Mutating a minibinder against a DUF86 domain protein

The starting design is a helical minibinder of 94 residues that lays its first and fifth helices against a mostly helical patch of its target, a DUF86 domain-containing protein from a Flavobacteriales bacterium. All the structures and binding effects described here come from computation, and none has been measured at the bench.

The target sequence is MSEVRSDRVLIEHILEAIDQVLHYTKGMDLRAFLDNRLVQDGVIRNFMVMGEATKRISSEVRSAYPNVEWKKIAGMRDKLVHDYLGIDKHAVWLTVERVLPDARKRLEEIKDQLD

The starting binder sequence is DIDFLLDKVLEEFFDDDPEKLYEVLEEFAEAIEEESEEASEFFEEVLDLFQEFLDTDDSEEKEEIIEDMIEEGENFDFDDEQQALFWVVVYALQ

This is the structural model for those sequences.
């Protein structure tokens, strides 16, 4: 018997990952972020969690909430991490600072409406 | 405004659109001129290299241009927003 995840549970996983990233980076400026490999690795790990959960969100939810950047969230780990070139640290930092807060707000609203 | 241009540079980075990325960088160089003529001139030099990058189809020449951009950036004293925007552009072209 296979497990089936609801869209609400997937959104909860995405929100938990976002909260973890925002916690790790709280109060950091760019210099602090660039100097902290542990934080960078933690952020990238959570981007992987967010991306995999987002890929499983139903087309019904994605279509109902087009103001969320579903493709960006789903693909950002793959875009930001290279096998032999490393991490695009500056793009990671801008993503944390400029994308995640709005995504968090909108995903919380969706979660509340899926009850 | 600078916040808007940071949003656009990140958008064009994810979209893999180097011609639109060039336009964003051009707007950024103009937008920061009153705050720092030195930084604006630096980004104008980067735009010259970027134009050369767009003008060639030779992958080895493109890589040499990217190496020149990297050297310029390693020698310039950015503020945080300038640094983030510059390196996002460099990574987008690699």
């Amino acid at each position: 018997m296979s497990e089936v995840r609801s869209d609400r549970v997937l959104i909860e996983h995405i929100l938990e990952a976002i909260d973890q990233v925002l916690h790790y980076t709280k109060g950091m400026d760019l210099r602090a972020f660039l100097d902290n490999r542990l934080v960078q690795d933690g952020v990238i790990r959570n981007f992987m969690v967010m991306g995999e959960a987002t890929k499983r969100i139903s087309s019904e939810v994605r279509s109902a909430y087009p103001n969320v950047e579903w493709k960006k969230i789903a693909g950002m780990r793959d875009k930001l991490v290279h096998d032999y070139l490393g991490i695009d640290k500056h793009a990671v930092w801008l993503t944390v600072e400029r994308v995640l807060p709005d995504a968090r707000k909108r995903l919380e609203e969706i979660k509340d409406q899926l009850d | 405004d600078i916040d808007f241009l940071l949003d656009k540079v990140l958008e064009e980075f994810f979209d893999d659109d180097p011609e639109k990325l060039y336009e964003v960088l051009e707007e950024f160089a103009e937008a920061i001129e009153e705050e720092s003529e030195e930084a604006s001139e630096f980004f104008e030099e980067v735009l010259d290299l970027f134009q050369e990058f767009l003008d060639t189809d030779d992958s080895e020449e493109k890589e040499e241009i990217i190496e020149d951009m990297i050297e310029e950036g390693e020698n310039f004293d950015f503020d945080d927003e300038q640094q983030a925007l510059f390196w996002v552009v460099v990574y987008a072209l690699q």

Along the binder's first helix, D3 and D7 form salt bridges with target R98, and L6 leans on the same arginine. L10 lies against target A91, L94 and T95. F13 touches target K79, L80, D88 and A91, while F14 covers target K72, M76, K79 and L80. Just past the helix, binder D16 pairs with target K79.

On the binder's fifth helix, Q83, W87 and V88 gather around target H90, with Q83 hydrogen bonding to it. Binder D80 rests against target L30, binder A84 against target W93 and L94, and binder Y91 against target D88. Each mutant is built on and compared with the baseline, the best design up to that point, and all mutations are in the binder.

Changing W to T at position 87 gives a large predicted loss. The tryptophan lay against target H90, and with threonine the binder cannot be placed reliably. A short, branched side chain may be a poor substitute for the broad ring, though there is no dependable structure to check this against.

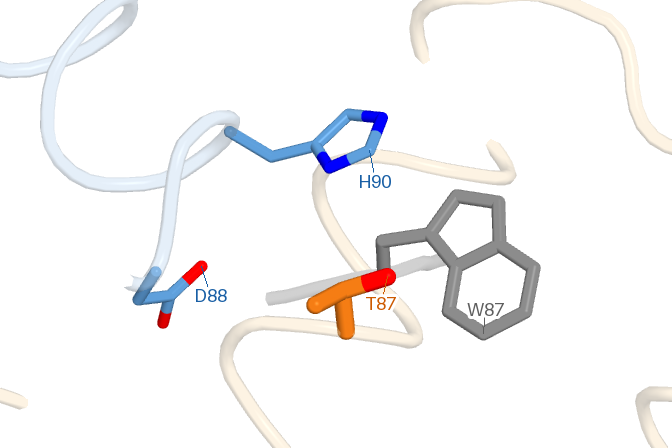
W to T at binder position 87 near target D88 and H90, with the old side chain gray, the new one orange and target residues blue. In every panel, a dashed line is a polar contact in that particular model; the description keeps to bonds found in a majority of the models.

The mutant with Q to A at position 83 and W to G at position 87 is predicted to bind worse. Alanine cannot keep the hydrogen bond to target H90, and both new residues only graze the target. Binder Y91 picks up contacts with target H82, G86 and I87. Curiously, this costs less than threonine at 87 did, so side-chain size cannot be the whole story.

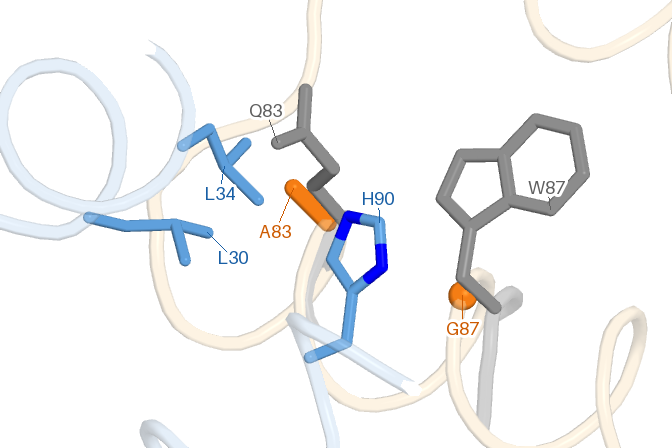
Q to A at 83 and W to G at 87, with target L30, L34 and H90.

Together, L to H at position 10 and Y to M at position 91 are strongly disfavored by the calculation. The leucine sat against target A91, L94 and T95, the tyrosine against target D88, and the mutant has no trustworthy placement. A polar histidine on that largely nonpolar patch is a plausible cause, but the mutations are not tested separately.

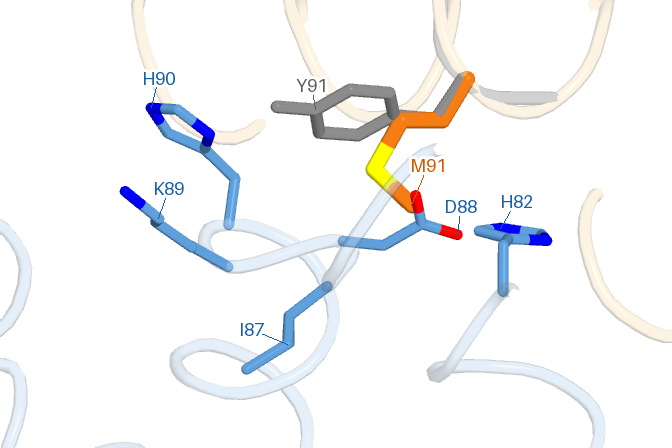
Y to M at 91, laid onto the earlier design's pose, with target H82, I87, D88, K89 and H90.

With L to V at position 6 and F to D at position 13, the design is far inferior by the score. Its position on the target is again uncertain. Valine has less reach toward target R98, and aspartate would replace an aromatic ring with a negative charge beside target L80 and the acidic D88. I suspect the aspartate more, on chemical grounds alone.

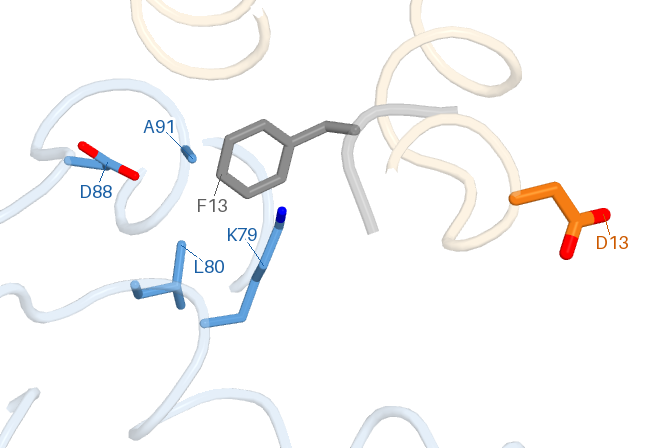
F to D at 13, laid onto the earlier design's pose, with target K79, L80, D88 and A91.

Combining E to M at position 63, I to V at position 66 and Y to S at position 91 yields a predicted gain. Positions 63 and 66, on the fourth helix, make no lasting contact with the target before or after. At 91, a ring leaning on target D88 gives way to a small hydroxyl that hydrogen bonds to it. That is the visible explanation, although the other mutations could act through the fold. All three enter the baseline.

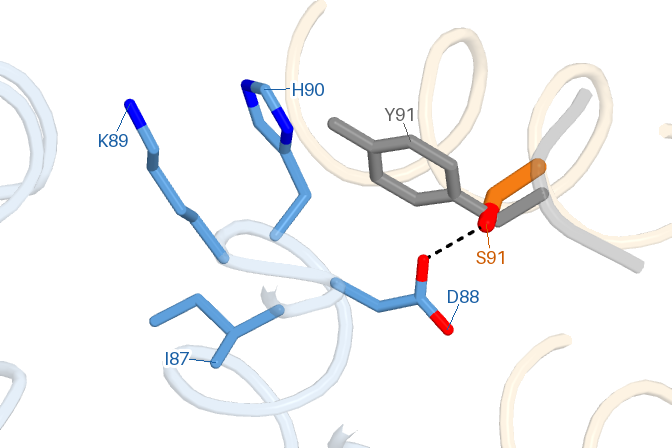
Y to S at 91, with target I87, D88, K89 and H90.

The mutant carrying A to T at position 84 and W to Y at position 87 is predicted to bind better. Threonine stays against target L94, and tyrosine keeps an aromatic ring against target H90. Binder S91 settles closer to target D88, while binder Q83 leaves target L30. The pair may simply fit more snugly, but the contacts do not say which mutation helps. Both are carried forward.

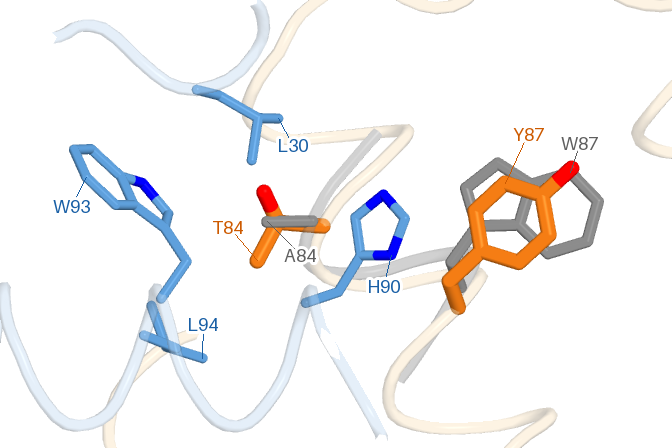
A to T at 84 and W to Y at 87, with target L30, H90, W93 and L94.

A large predicted loss follows from L to F at position 6, F to L at position 13 and Q to E at position 83. F6 makes fuller contact with target L94 and R98, and E83 adds a salt bridge to target R31 while holding H90. However, L13 keeps only target K79, giving up L80, D88 and A91. Binder L10 also loses target A91, and binder F14 loses target L80. The added contacts apparently cannot make up for this thinner packing.

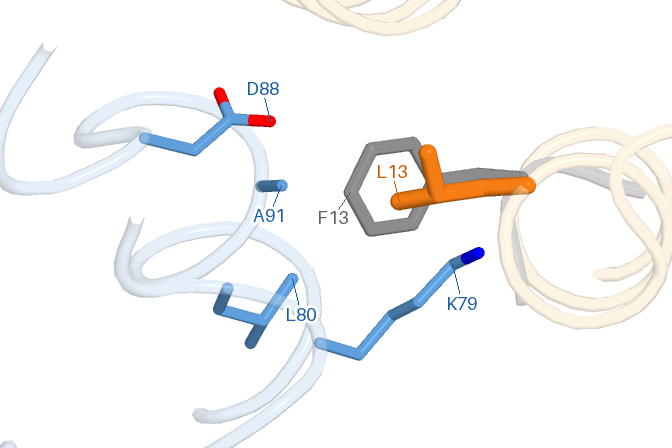
F to L at 13, with target K79, L80, D88 and A91.

Swapping K for E at position 20 leaves predicted binding about the same. This second-helix position has no persistent contact with the target in either form, which probably explains why a charge reversal matters so little. The baseline keeps lysine.

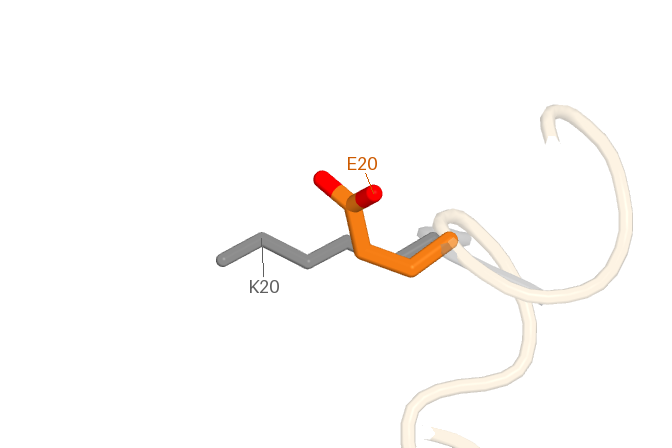
K to E at 20, with no target residue close enough to be drawn.

The combination of D to N at position 7, F to L at position 13 and F to Q at position 78 is predicted to bind much worse. Neutral asparagine gives up the salt bridge to target R98, and loop position 78 has no regular partner either way. L13 again retains only target K79, and binder L10 again loses target A91. The repeated pattern suggests that leucine cannot span what the ring does, though neither mutant isolates it.

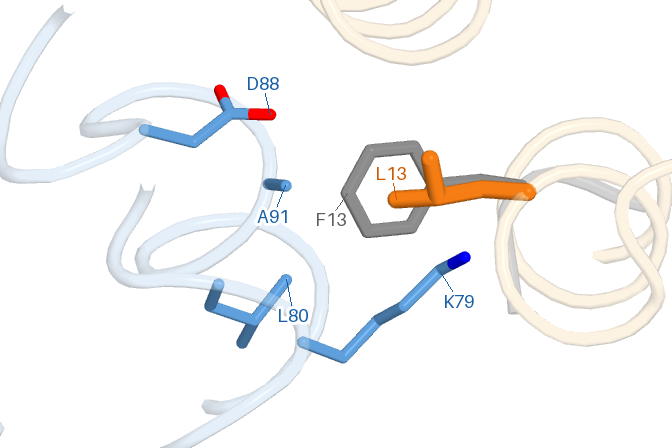
F to L at 13, shown beside target K79, L80, D88 and A91.

On its own, F to Y at position 13 is favored by the calculation. The ring preserves its contacts with target K79, L80, D88 and A91, and the residue hydrogen bonds to the K79 backbone. The added hydroxyl allows a hydrogen bond to target D88, while binder S91 loses its own bond to that residue. Tyrosine seems to suit a spot that offers both nonpolar surface and a carboxylate, and it joins the baseline.

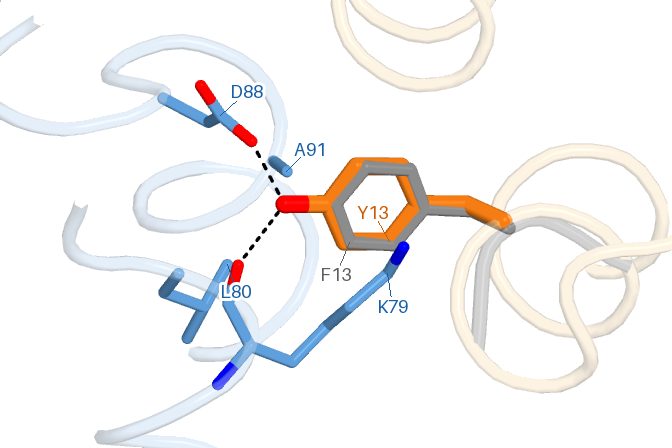
F to Y at 13, with target K79, L80, D88 and A91.

Introducing D to I at position 3 and Q to L at position 94 makes the design inferior by the score. The aspartate held target R98 through a salt bridge and a backbone hydrogen bond, whereas isoleucine merely brushes it. Binder D7 also packs less closely there. The binder's terminal position 94 stays clear of the target, so the weakened hold on the arginine is the likelier cause.

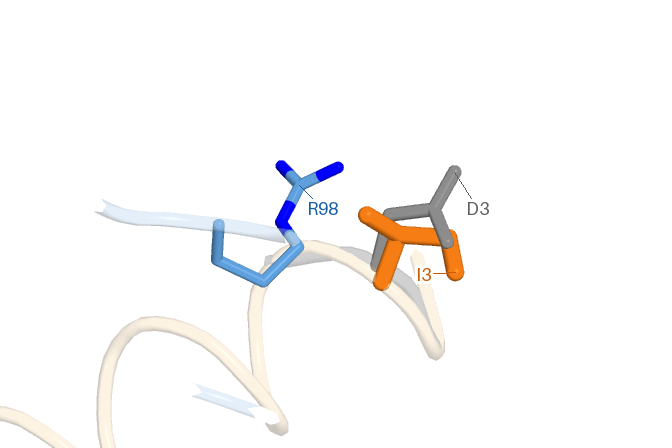
D to I at 3, with target R98.

The mutant with F to I at position 14, F to N at position 78 and Q to W at position 83 shows a large predicted loss. I14 keeps target K72 and M76 and adds G75, but no longer reaches K79 or L80. N78 loses a backbone hydrogen bond that F78 makes to target R31 in this baseline, and W83 loses the hydrogen bond to target H90. Binder D15 gains a salt bridge to target K71, but with both helices disturbed, no single mutation can be blamed.

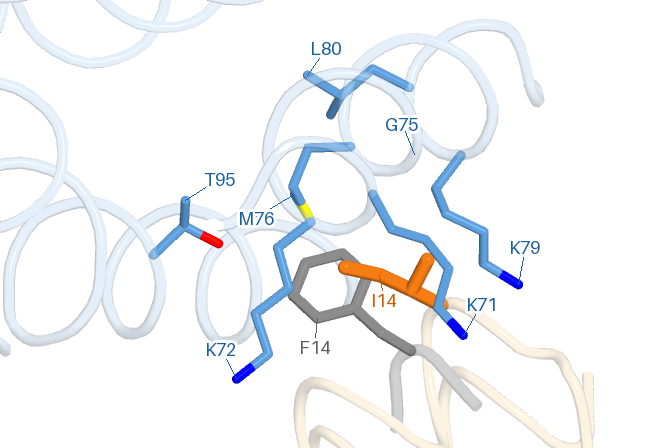
F to I at 14, with target K71, K72, G75, M76, K79, L80 and T95.

Pairing V to A at position 88 with Q to L at position 94 is heavily disfavored by the calculation. The valine fitted against target H90 and A91, while alanine makes only glancing contacts, and binder Q83 loses its hydrogen bond to target H90. The new terminal leucine does reach target L85. Valine's bulk probably helps seat the fifth helix, although the leucine may share in the effect.

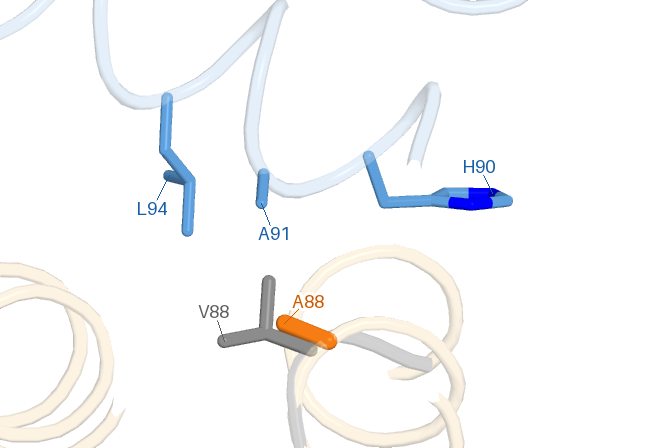
V to A at 88, with target H90, A91 and L94.

With D to S at position 3, there is essentially no predicted change. The salt bridge to target R98 goes, but serine keeps the backbone hydrogen bond and makes another hydrogen bond to the arginine. This suggests that a polar partner is enough here, even without a charge. The baseline retains aspartate.

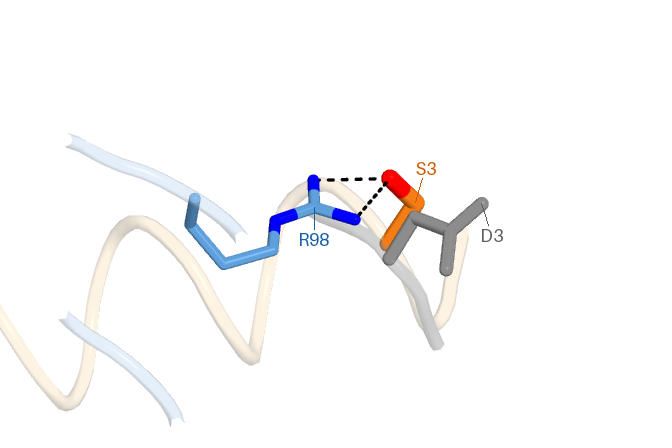
D to S at 3, with target R98.

Making D to L at position 3, F to I at position 14 and D to M at position 80 gives a design predicted to bind worse. L3 touches target R98 without any polar bond, and I14 again lets go of target K79 and L80. M80 loses the salt bridge that D80 now makes with target R31 and scarcely reaches target L30. New contacts with target K71, K72 and T95 do not appear to compensate.

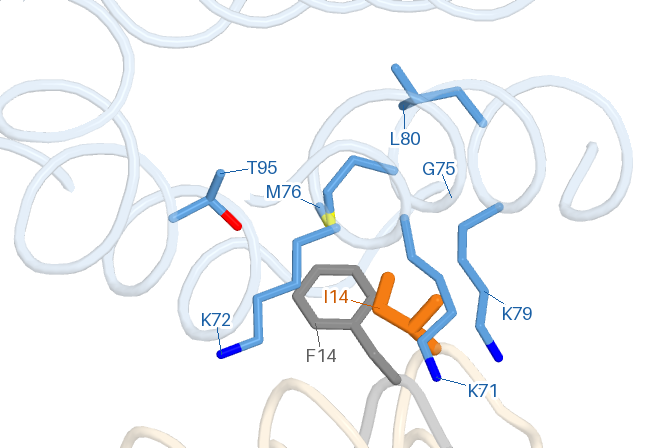
F to I at 14, shown among target K71, K72, G75, M76, K79, L80 and T95.

Changing T to I at position 84 and Y to T at position 87 brings a predicted loss. Isoleucine adds target L30 to the existing contact with target L94, and threonine still touches target H90. Binder Q83, however, loses its hydrogen bond to that histidine. As with the earlier substitutions at 87, removing the ring may unsettle the group around it, though the isoleucine could also contribute.

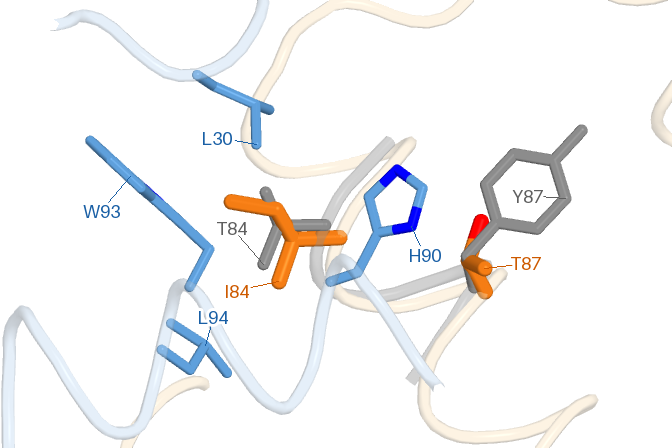
T to I at 84 and Y to T at 87, with target L30, H90, W93 and L94.

The mutant with F to Q at position 14 and V to S at position 88 is far inferior by the score. No reliable bound arrangement emerges. The phenylalanine covered target K72, M76, K79 and L80, and the valine met target H90 and A91. Making both positions polar probably removes nonpolar support from both helices at once.

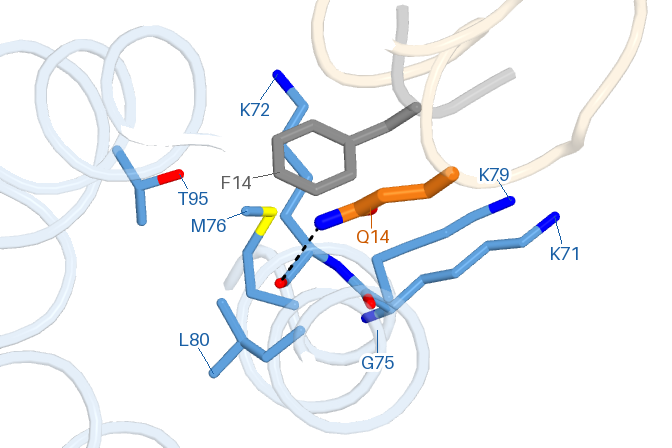
F to Q at 14, with target K71, K72, G75, M76, K79, L80 and T95.

The best design overall is the baseline reached with F to Y at position 13, which also carries M63, V66, T84, Y87 and S91. It is predicted to bind much better than the start, and its interface is modelled with confidence.

Its sequence is DIDFLLDKVLEEYFDDDPEKLYEVLEEFAEAIEEESEEASEFFEEVLDLFQEFLDTDDSEEKMEIVEDMIEEGENFDFDDEQQTLFYVVVSALQ

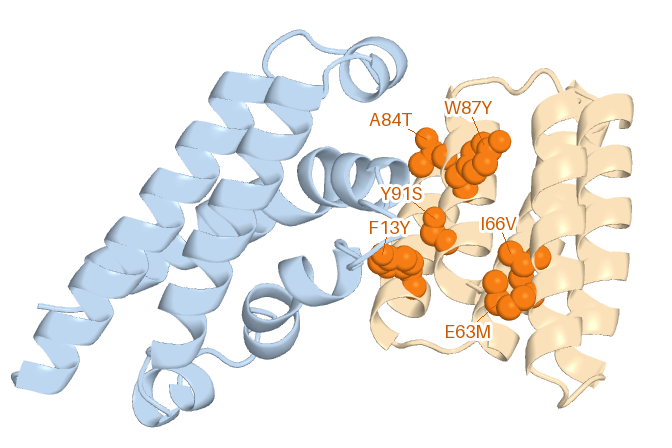
The whole final complex, with the target pale blue, the binder pale orange and the side chains that differ from the start as orange spheres.

On the binder's first helix, the predictions favor aromatic rings at 13 and 14 over the target surface around M76, K79 and L80. Tyrosine is the best residue tried at 13, where it can also hydrogen bond to target D88. They favor keeping leucine at 10 against target A91 and L94, and polar partners for target R98: aspartate at 7, and aspartate or serine at 3.

On the fifth helix, they favor surrounding target H90 with a hydrogen-bonding glutamine at 83, an aromatic ring at 87 and valine at 88. Threonine at 84, serine at 91 and aspartate at 80, which pairs with target R31, complete that face. Many of these preferences rest on combined mutations and are less certain than the single substitutions at 3, 13 and 87. The calculations argue against replacing the rings at 13, 14 or 87 with smaller side chains, shrinking 88, putting a nonpolar residue at 3, or trading the packing of the first helix for extra contacts elsewhere.